# Designing a helical minibinder for a TPR repeat protein

A surface made of helices poses a problem of mixed chemistry. Its greasy and aromatic side chains lie among charged ones, so a binder must cover the former without stranding the latter away from water. Our target is a tetratricopeptide repeat (TPR) protein from Prochlorococcus marinus, possibly a single domain of it, and our binder has 79 residues and two helices.

Target sequence: MSGFGEQKKSKKKSNKKTTHSKEEIINQAFKFHSQGNIREATKYYQNFISQGFKDHRVFTNYGGILRNLGKLKEAELLTRKATELKPDFAMAHSNMGTILIDLGKLKEAELSTRKAIELNPYIANDHLNLGNILIELGKLKEAELSTRKAIELNPDLADAHYNLGIILKYLNKLDESIYCYQKAIDLKKDLKKAIAEMGVTMTLIGNYKEGLQKIKEGYGSIIFNHTTNSMKIEI

Starting binder: MSFADLTEEEREEVEEEEEERAIRRRRRRLRRESLARKIARLIKALEEALENGDDEELIEELVAGINGYLGRLERVDRQ

In silico complex, binder last:
């Protein structure tokens, strides 16, 4: 529930049952959002916007909801309006980074994520996201630095340990990579991608039987649901 | 922000992006299926080679093939 911590001391709710001031709408939207009531929070955010009101926190929070609903272009447009209203609001740049990653706009995502880090360098997920972007851009040593920073700030991020495993595998540090995948799995037992990648890396060091068992565990339903006896191997 | 609150230019951008994403999602699914079939056949071949005690050169070739296709599958999944 991004952005909620920025809400000021709420005002008393008015006794007017048929009208809501700008501040009443914001306060109710943030309250429902903090309670995990996304449906009601969305209604208040939409009401706020439909009345022509503008607030960088509303745009950021609702942009996050739109992202989670898969409405990525709408999320980008709204979150960009937040960055225009308050260019030093770190959370808007952080959220923009995640939206741009989902849209596949990696260079833009890097710029937004680095801006978020510049504004607030202590948010572990921003460093994790930068690491992920840098992996996709092939900047492995830089990705390692960012990913290790994410782990330093929050050692319990399973995805950060998984990403470090990926980076170390590409750097041909295979035993260290396996250790990182195991750490990710310890933190999140059903992290199928980490189980599968640990299996792949085990085959690279000659541990074929256990490696295959891990690959089957991590990818099993996807890989074996497509097996046919009639297919030829074309290697 | 609802679709009705967008400018006409913004609505066009949203619609174009959604169409492009649908095409990419469909292509991604087909790529995953193709890769999964190749991986499954190679895993079966490697299991047979290990069971039969086939030589290390064949095992290494099958492992390289599996890892190559899994690498492609990983990149598809990271998108």
């Amino acid at each position: 529930m991004s952005g909620f911590g920025e809400q000021k001391k709420s005002k008393k709710k008015s006794n007017k049952k048929t009208t809501h001031s700008k501040e009443e709408i914001i306060n109710q939207a943030f309250k429902f959002h903090s309670q995990g009531n996304i449906r009601e929070a969305t209604k208040y955010y939409q009401n706020f916007i439909s009345q022509g009101f503008k607030d960088h926190r509303v745009f950021t929070n609702y942009g996050g909801i739109l992202r989670n609903l898969g409405k990525l272009k709408e999320a980008e447009l709204l979150t960009r309006k937040a960055t225009e209203l308050k260019p030093d609001f770190a959370m808007a740049h952080s959220n923009m980074g995640t939206i741009l990653i989902d849209l596949g706009k990696l260079k833009e995502a890097e710029l937004s994520t680095r801006k978020a880090i510049e504004l607030n360098p202590y948010i572990a997920n921003d460093h994790l996201n930068l690491g992920n972007i840098l992996i996709e851009l092939g900047k492995l040593k830089e990705a390692e630095l960012s990913t290790r920073k994410a782990i330093e700030l929050n050692p319990d991020l399973a995805d950060a340990h998984y990403n470090l495993g990926i980076i170390l595998k590409y750097l041909n540090k295979l035993d260290e990579s396996i250790y990182c995948y195991q750490k990710a799995i310890d933190l999140k037992k059903d992290l199928k991608k980490a189980i599968a990648e640990m299996g792949v890396t085990m085959t690279l060091i000659g541990n074929y039987k256990e490696g295959l068992q891990k690959i089957k565990e991590g990818y099993g339903s996807i890989i074996f649901n497509h097996t046919t006896n009639s297919m030829k191997i074309e290697i | 922000m609802s679709f009705a609150d967008l400018t006409e230019e913004e609505r066009e951008e949203v619609e174009e992006e959604e169409e492009e994403r649908a095409i990419r999602r469909r292509r991604r699914r087909l790529r995953r299926e193709s890769l999964a079939r190749k991986i499954a056949r190679l895993i079966k071949a490697l299991e047979e080679a290990l069971e039969n005690g086939d030589d290390e050169e064949l095992i290494e070739e099958l492992v390289a093939g599996i890892n190559g296709y899994l690498g492609r599958l990983e990149r598809v999944d990271r998108q």

All structures and mutational effects here are inferred by computation; none is measured.

Initially, binder helix 1 runs past target Leu72, Lys73 and Leu77 and later meets target Leu212. Helix 2 lies against target Val200, Thr203, Tyr208 and Tyr219. Each step mutates the best design so far, and only a predicted improvement is carried forward.

## Step 1: Arg78 to Val

The predicted verdict on Arg78 to Val is detrimental. Arg78, in helix 2, forms a salt bridge with target Glu136. Valine has neither the charge nor the reach, which may explain why the variant cannot be placed reliably.

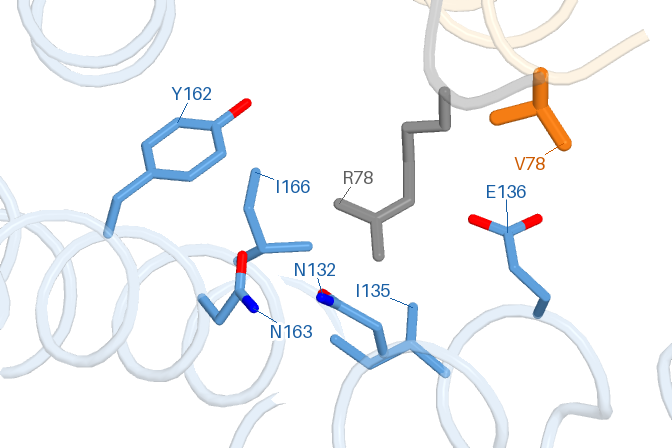
Arg78 to Val near target Glu136 and Asn163, with the old side chain gray, the new one orange and target residues blue. Dashes in these pictures mark polar contacts in a single prediction; the discussion ignores those that don't recur across predictions.

## Step 2: Arg21 to Lys, Lys44 to His

Introduce these helix 1 mutations and you get a decline in predicted binding. Arg21 rests on target Leu72, while Lys44 only grazes target Asn229. The variant's position is uncertain, so neither mutation can be singled out.

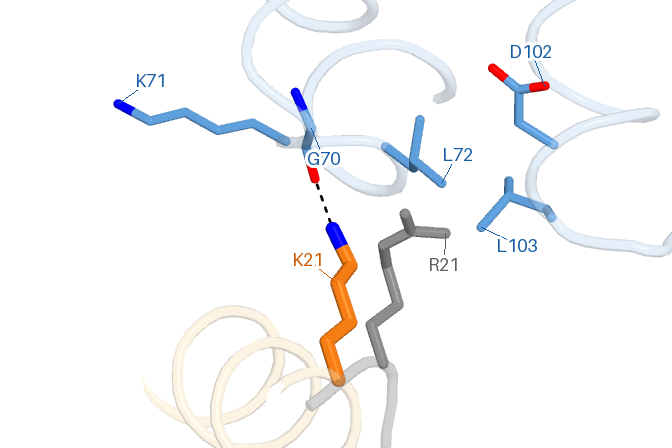
Arg21 to Lys near target Leu72, Asp102 and Leu103.

## Step 3: Phe3 to Trp, Ile43 to Tyr

When both enter the best design so far, modelled binding weakens. Phe3, in the N-terminal loop, brushes target Glu74; Ile43, in helix 1, lies against target Leu212. Either larger side chain might crowd the interface, but no dependable structure emerges to tell us.

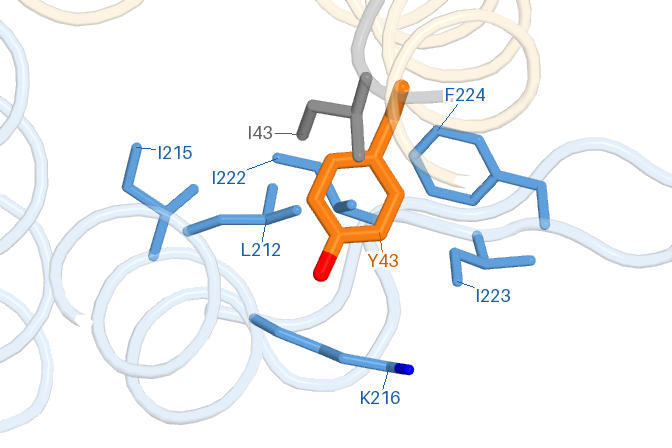
Ile43 to Tyr near target Leu212, Ile215 and Lys216.

## Step 4: Ala40 to Phe, Leu42 to Ile, Glu61 to Asp, Asp77 to Leu

This variant is predicted to bind less avidly than the best design so far. None of the original residues touches the target consistently, and the new complex is poorly defined, so contacts offer no explanation.

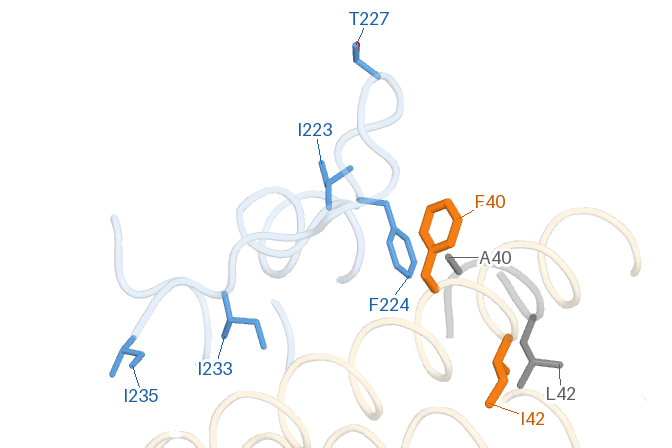
Ala40 to Phe and Leu42 to Ile near target Ile223, Phe224 and Ile233.

## Step 5: Ile43 to Leu, Val63 to Leu, Leu70 to Ile

What these mutations do is reduce predicted binding, leaving no trustworthy pose. Ile43 covers target Leu212; in helix 2, Val63 covers target Thr203 and Tyr208, and Leu70 target Ile215 and Tyr219. All three stay hydrophobic, suggesting that shape matters too.

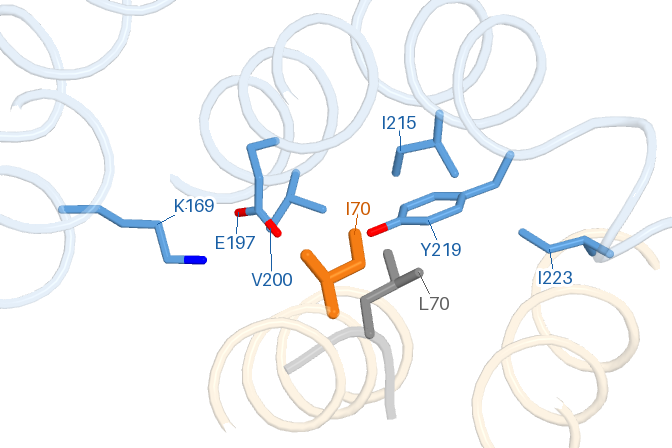
Leu70 to Ile, laid onto the earlier design's pose, near target Val200, Ile215 and Tyr219.

## Step 6: Asp5 to Ser, Glu56 to Tyr, Asp77 to Gln

The computed verdict on this trio is detrimental. Glu56, in helix 2, hydrogen-bonds to target Tyr208, whereas Asp5 skims target Ile49 and Ser50 and Asp77 has no lasting partner. Losing that bond could matter, but the variant's placement is too uncertain to say.

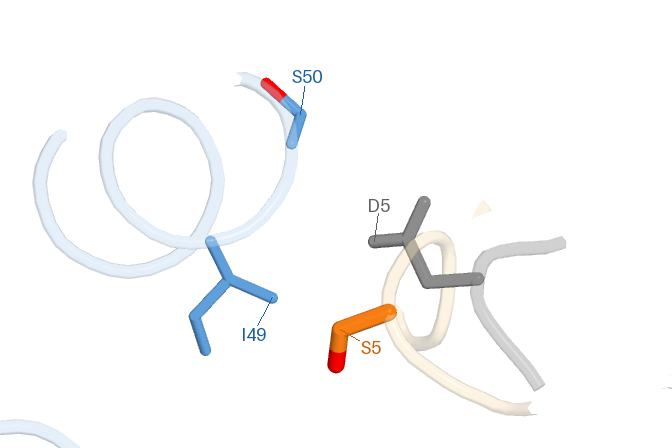
Asp5 to Ser, laid onto the earlier design's pose, near target Ile49 and Ser50.

## Step 7: Ala36 to Leu, Glu60 to Arg

Introduce this pair and predicted binding improves, so both are carried forward. In helix 1, Leu36 reaches target Ile233, where alanine had no steady contact; position 60 gives up a faint touch on target Tyr208.

The binder also shifts. Ala40 meets target Met231, Val63 meets target Leu204, and Asn67 moves its hydrogen bond from target Thr203 to Lys169. Added hydrophobic burial may help, but neither mutation is tested alone.

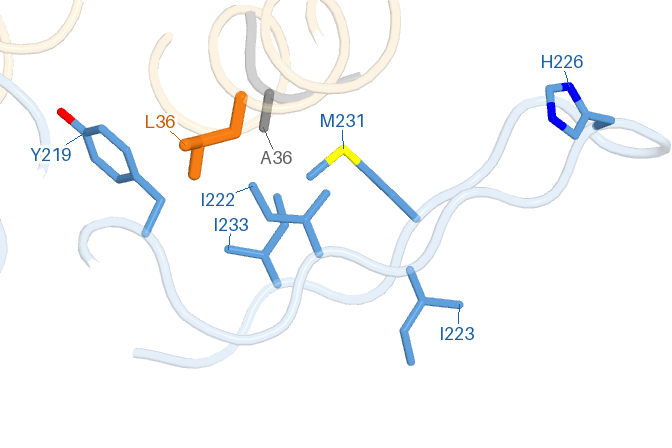
Ala36 to Leu near target Ile222, Met231 and Ile233.

## Step 8: Arg21 to Gln

When Arg21 becomes Gln, modelled binding improves, and we keep the mutation. Glutamine stays against target Leu72 but drops arginine's hydrogen bond to the backbone of target Asp102. Binder Arg24 gains one to the backbone of target Leu103, while Glu13 loses a salt bridge with target Lys73. These trades do not clearly explain the gain.

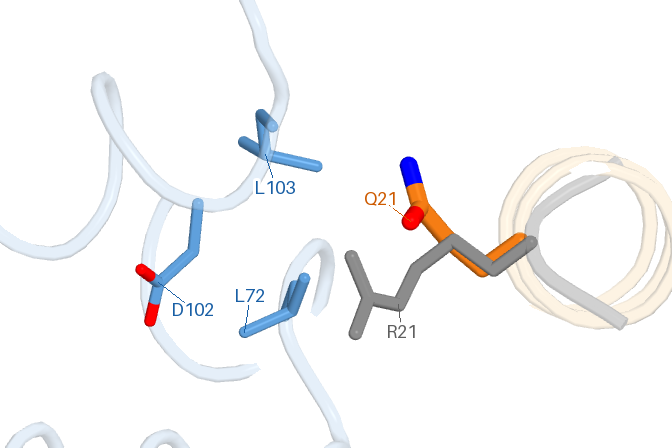
Arg21 to Gln near target Leu72, Asp102 and Leu103.

## Step 9: Leu6 to Asp, Gln21 to Leu, Ala40 to Gly

This variant is expected to bind far less avidly. Leu21 still rests on target Leu72, but Asp6 loses leucine's light touch on target Glu74 and Leu77. Binder Glu10, Glu13 and Val14 lose packing on target Leu77, Lys73 and Glu74, respectively. Perhaps the new charge dislodges the start of helix 1, or Gly40, itself without a partner, loosens the helix.

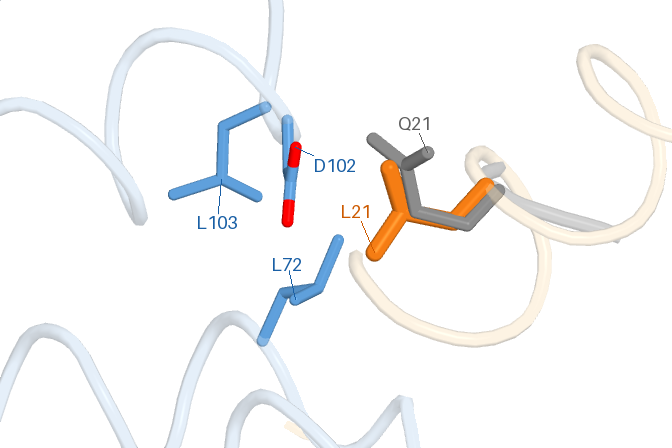
Gln21 to Leu near target Leu72 and Leu103.

## Step 10: Ser2 to Ile, Ile66 to Val

What this pair does is lower predicted binding. Position 2 trades target Glu74 for target Tyr62, Leu66 and Lys71, and Val66, like isoleucine, merely grazes target Val200 and Ile215. Binder Gln21 leaves target Leu72, so new packing in the loop may come at a price elsewhere.

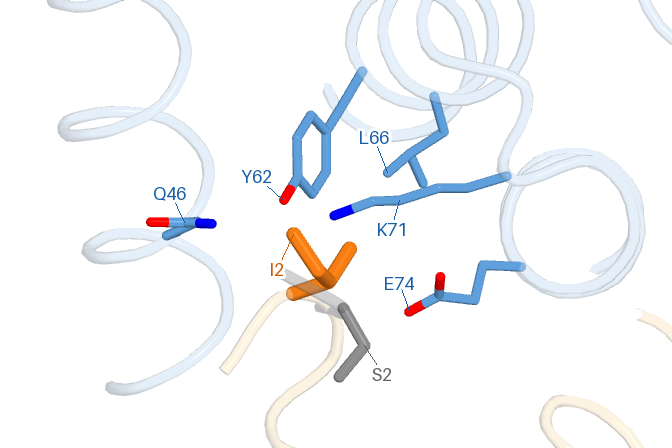
Ser2 to Ile near target Tyr62, Leu66 and Lys71.

## Step 11: Arg37 to Glu, Ile43 to Leu

The predicted verdict on this pair is inconsequential, and it is set aside. Glu37 loses arginine's contact with target Met231. Position 43 keeps target Ile215 and exchanges target Lys216 for Leu212. Leucine thus seems tolerable here, although it belonged to the weaker variant of step 5.

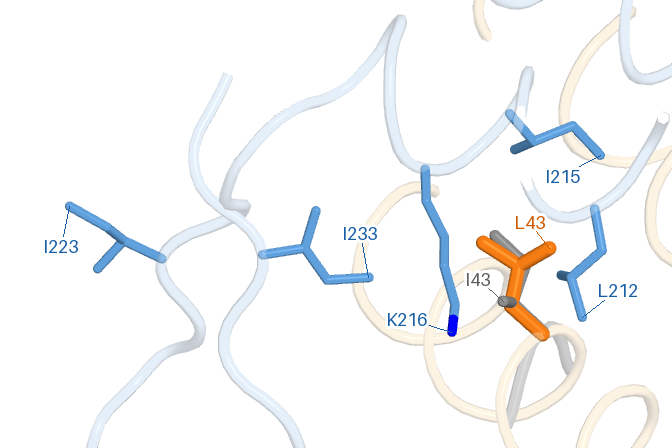
Ile43 to Leu near target Leu212, Ile215 and Lys216.

## Step 12: Phe3 to Lys, Leu36 to Phe, Glu47 to Asp

Introduce these three and modelled binding declines. By now Phe3 lies on target Leu78 and Lys81, its backbone hydrogen-bonded to target Glu74; lysine loses all of this. Phe36 keeps target Ile222 and swaps target Ile233 for Tyr219 and Met231, while Asp47 preserves the salt bridge to target Lys216. Losing the ring at position 3 is a plausible but unproven cause.

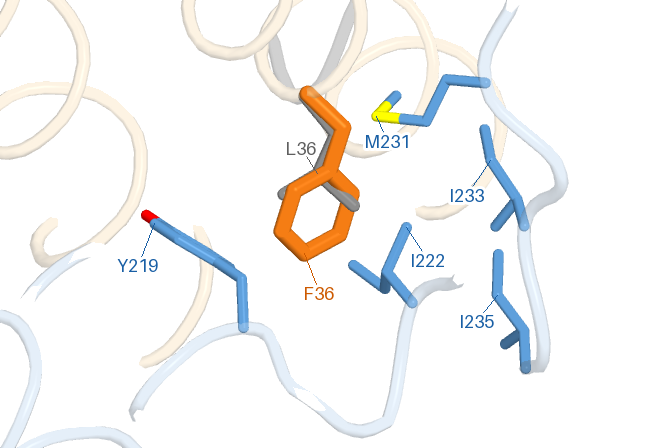
Leu36 to Phe near target Tyr219, Ile222 and Met231.

## Step 13: Glu10 to Asp

When Glu10 becomes Asp, predicted binding weakens. Both touch target Leu77, so the contacts do not explain it. Aspartate is shorter and less favorable in a helix, and either property could contribute.

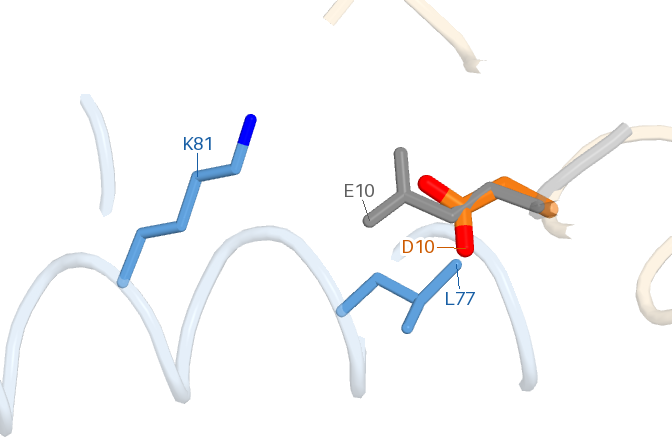
Glu10 to Asp near target Leu77 and Lys81.

## Step 14: Met1 to Gln, Glu18 to Lys, Leu70 to Met

This variant is predicted to bind more avidly, and all three mutations are retained. Lys18 has no steady partner but removes a negative charge near target Glu74, probably easing repulsion. Met70 keeps target Val200 and Tyr219 and adds target Ala196. Gln1 only brushes target Gln46 and Tyr62, to which the Met1 backbone hydrogen-bonded. Binder Glu13 regains its salt bridge, while Arg24 loses its hydrogen bond.

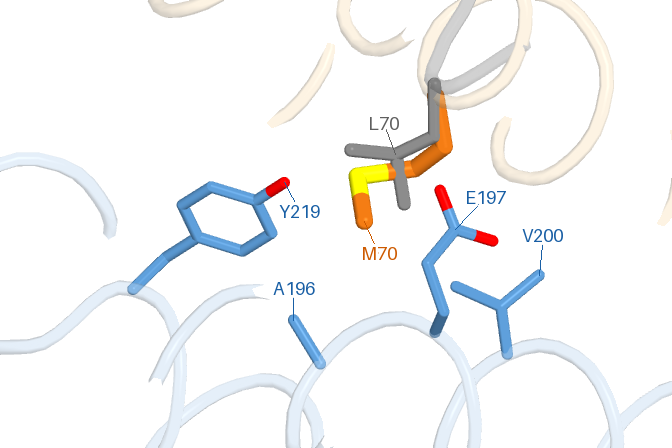
Leu70 to Met near target Ala196, Val200 and Tyr219.

## Step 15: Leu36 to Gly, Arg60 to Gly

What these glycines do is leave predicted binding about as it was, so neither stays. Position 36 loses target Tyr219, and position 60 its slight contact with target Tyr208. Binder Leu46 gains target Leu212 as Ile43, Glu47 and Glu56 lose contacts. Apparently neither side chain introduced in step 7 is now essential.

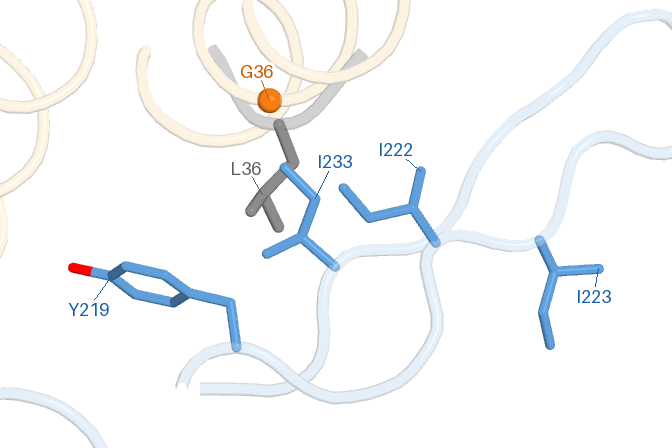
Leu36 to Gly near target Tyr219, Ile222 and Ile233.

## Step 16: Val63 to Ala, Met70 to Ala, Gly71 to Asn, Arg75 to His

The computed verdict on these helix 2 mutations is beneficial, and all are kept. Ala63 retains only target Thr203, and Ala70 only target Val200. Where glycine skimmed target Tyr170, Asn71 lies against it and hydrogen-bonds to target Lys169. His75, like arginine, hardly reaches target Glu136.

Binder Glu74 gains a hydrogen bond to target Tyr162, and Ile39 and Leu46 gain packing while Glu47 and Glu56 lose some. Smaller side chains may let the helix settle toward its polar partners, though the credit cannot be divided.

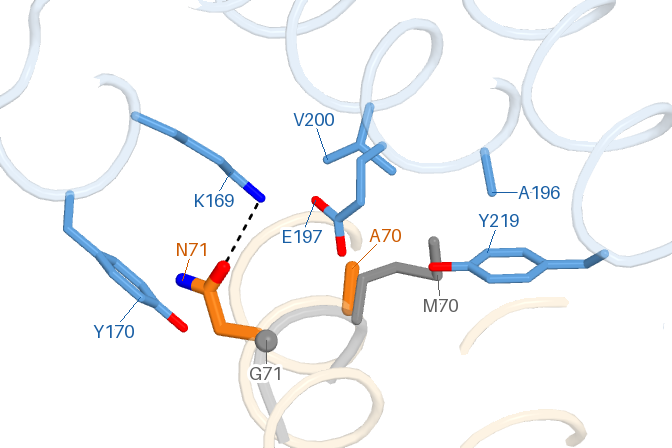
Met70 to Ala and Gly71 to Asn near target Lys169, Tyr170 and Val200.

## Step 17: Ser2 to Met, Ile39 to Phe, Ala63 to Val, Glu74 to Phe

Introduce these four and you get no real shift in predicted binding, so they are dropped. Met2 settles on target Glu74, Phe39 adds target Ile215, and Val63 recovers target Leu204 and Tyr208. Phe74 packs against target Ile135, Tyr162 and Ile166 but cannot keep glutamate's hydrogen bond, and binder Arg78 loses its bond to target Asn163. Packing gains may offset polar losses.

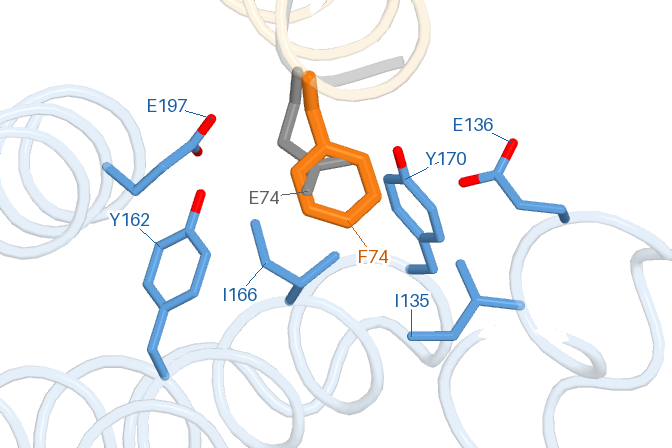
Glu74 to Phe near target Ile135, Tyr162 and Ile166.

## Step 18: Glu33 to Lys

When Glu33 becomes Lys, modelled binding is essentially unchanged, and glutamate stays. This helix 1 position exchanges a glancing contact with target Met231 for one with target Ile233, and is probably too peripheral for its charge to matter.

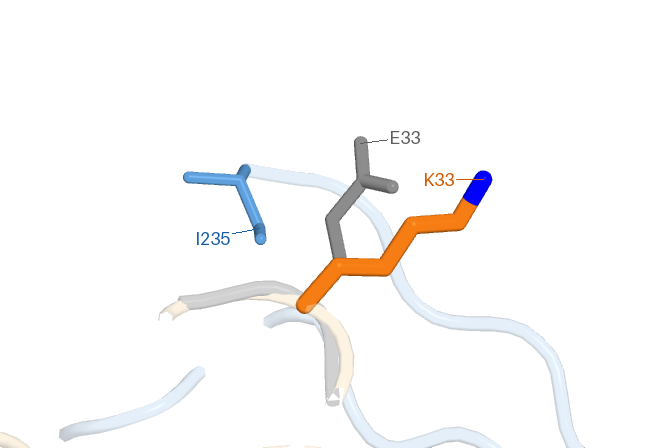
Glu33 to Lys near target Ile235.

## The resulting design

The best design overall comes from step 16 and has a confidently modelled interface, with predicted binding far better than at the start. It carries Gln1, Lys18, Gln21, Leu36, Arg60, Ala63, Ala70, Asn71 and His75.

Final binder: QSFADLTEEEREEVEEEKEEQAIRRRRRRLRRESLLRKIARLIKALEEALENGDDEELIRELAAGINGYANRLEHVDRQ

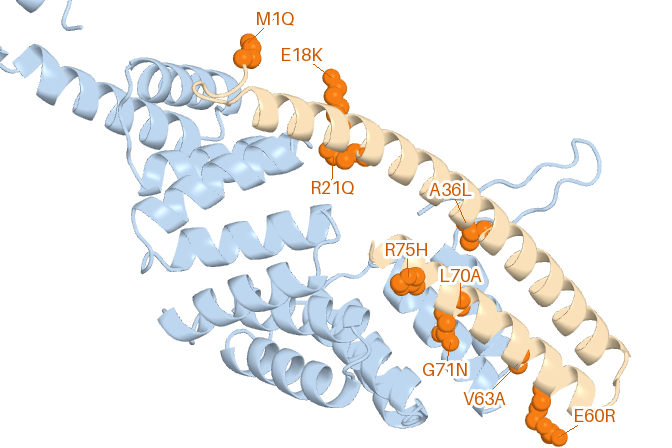
The whole final complex, with the target pale blue, the binder pale orange and side chains that differ from the start as orange spheres.

## What this target wants

Near the binder's N-terminus, the predictions favor Phe3 against target Leu77 and Leu78, Glu10 on target Leu77, Glu13 paired with target Lys73, and neutral Gln21 beside target Leu72. Later in helix 1, they favor hydrophobic residues at 39, 43 and 46 over target Tyr219, Ile215 and Leu212, with an acid at 47 for target Lys216.

In helix 2, the favored combination has small side chains at 63 and 70, followed by polar partners: Asn67 and Asn71 for target Lys169, Glu74 for target Tyr162, and Arg78 for target Glu136.

The predictions argue against shortening Glu10 or replacing Arg78 with valine. Less certainly, because these came in groups, they disfavor an acid at 18, a charge at 3 or 6, and glycine at 40. Extra hydrophobic contact alone does not reliably improve predicted binding.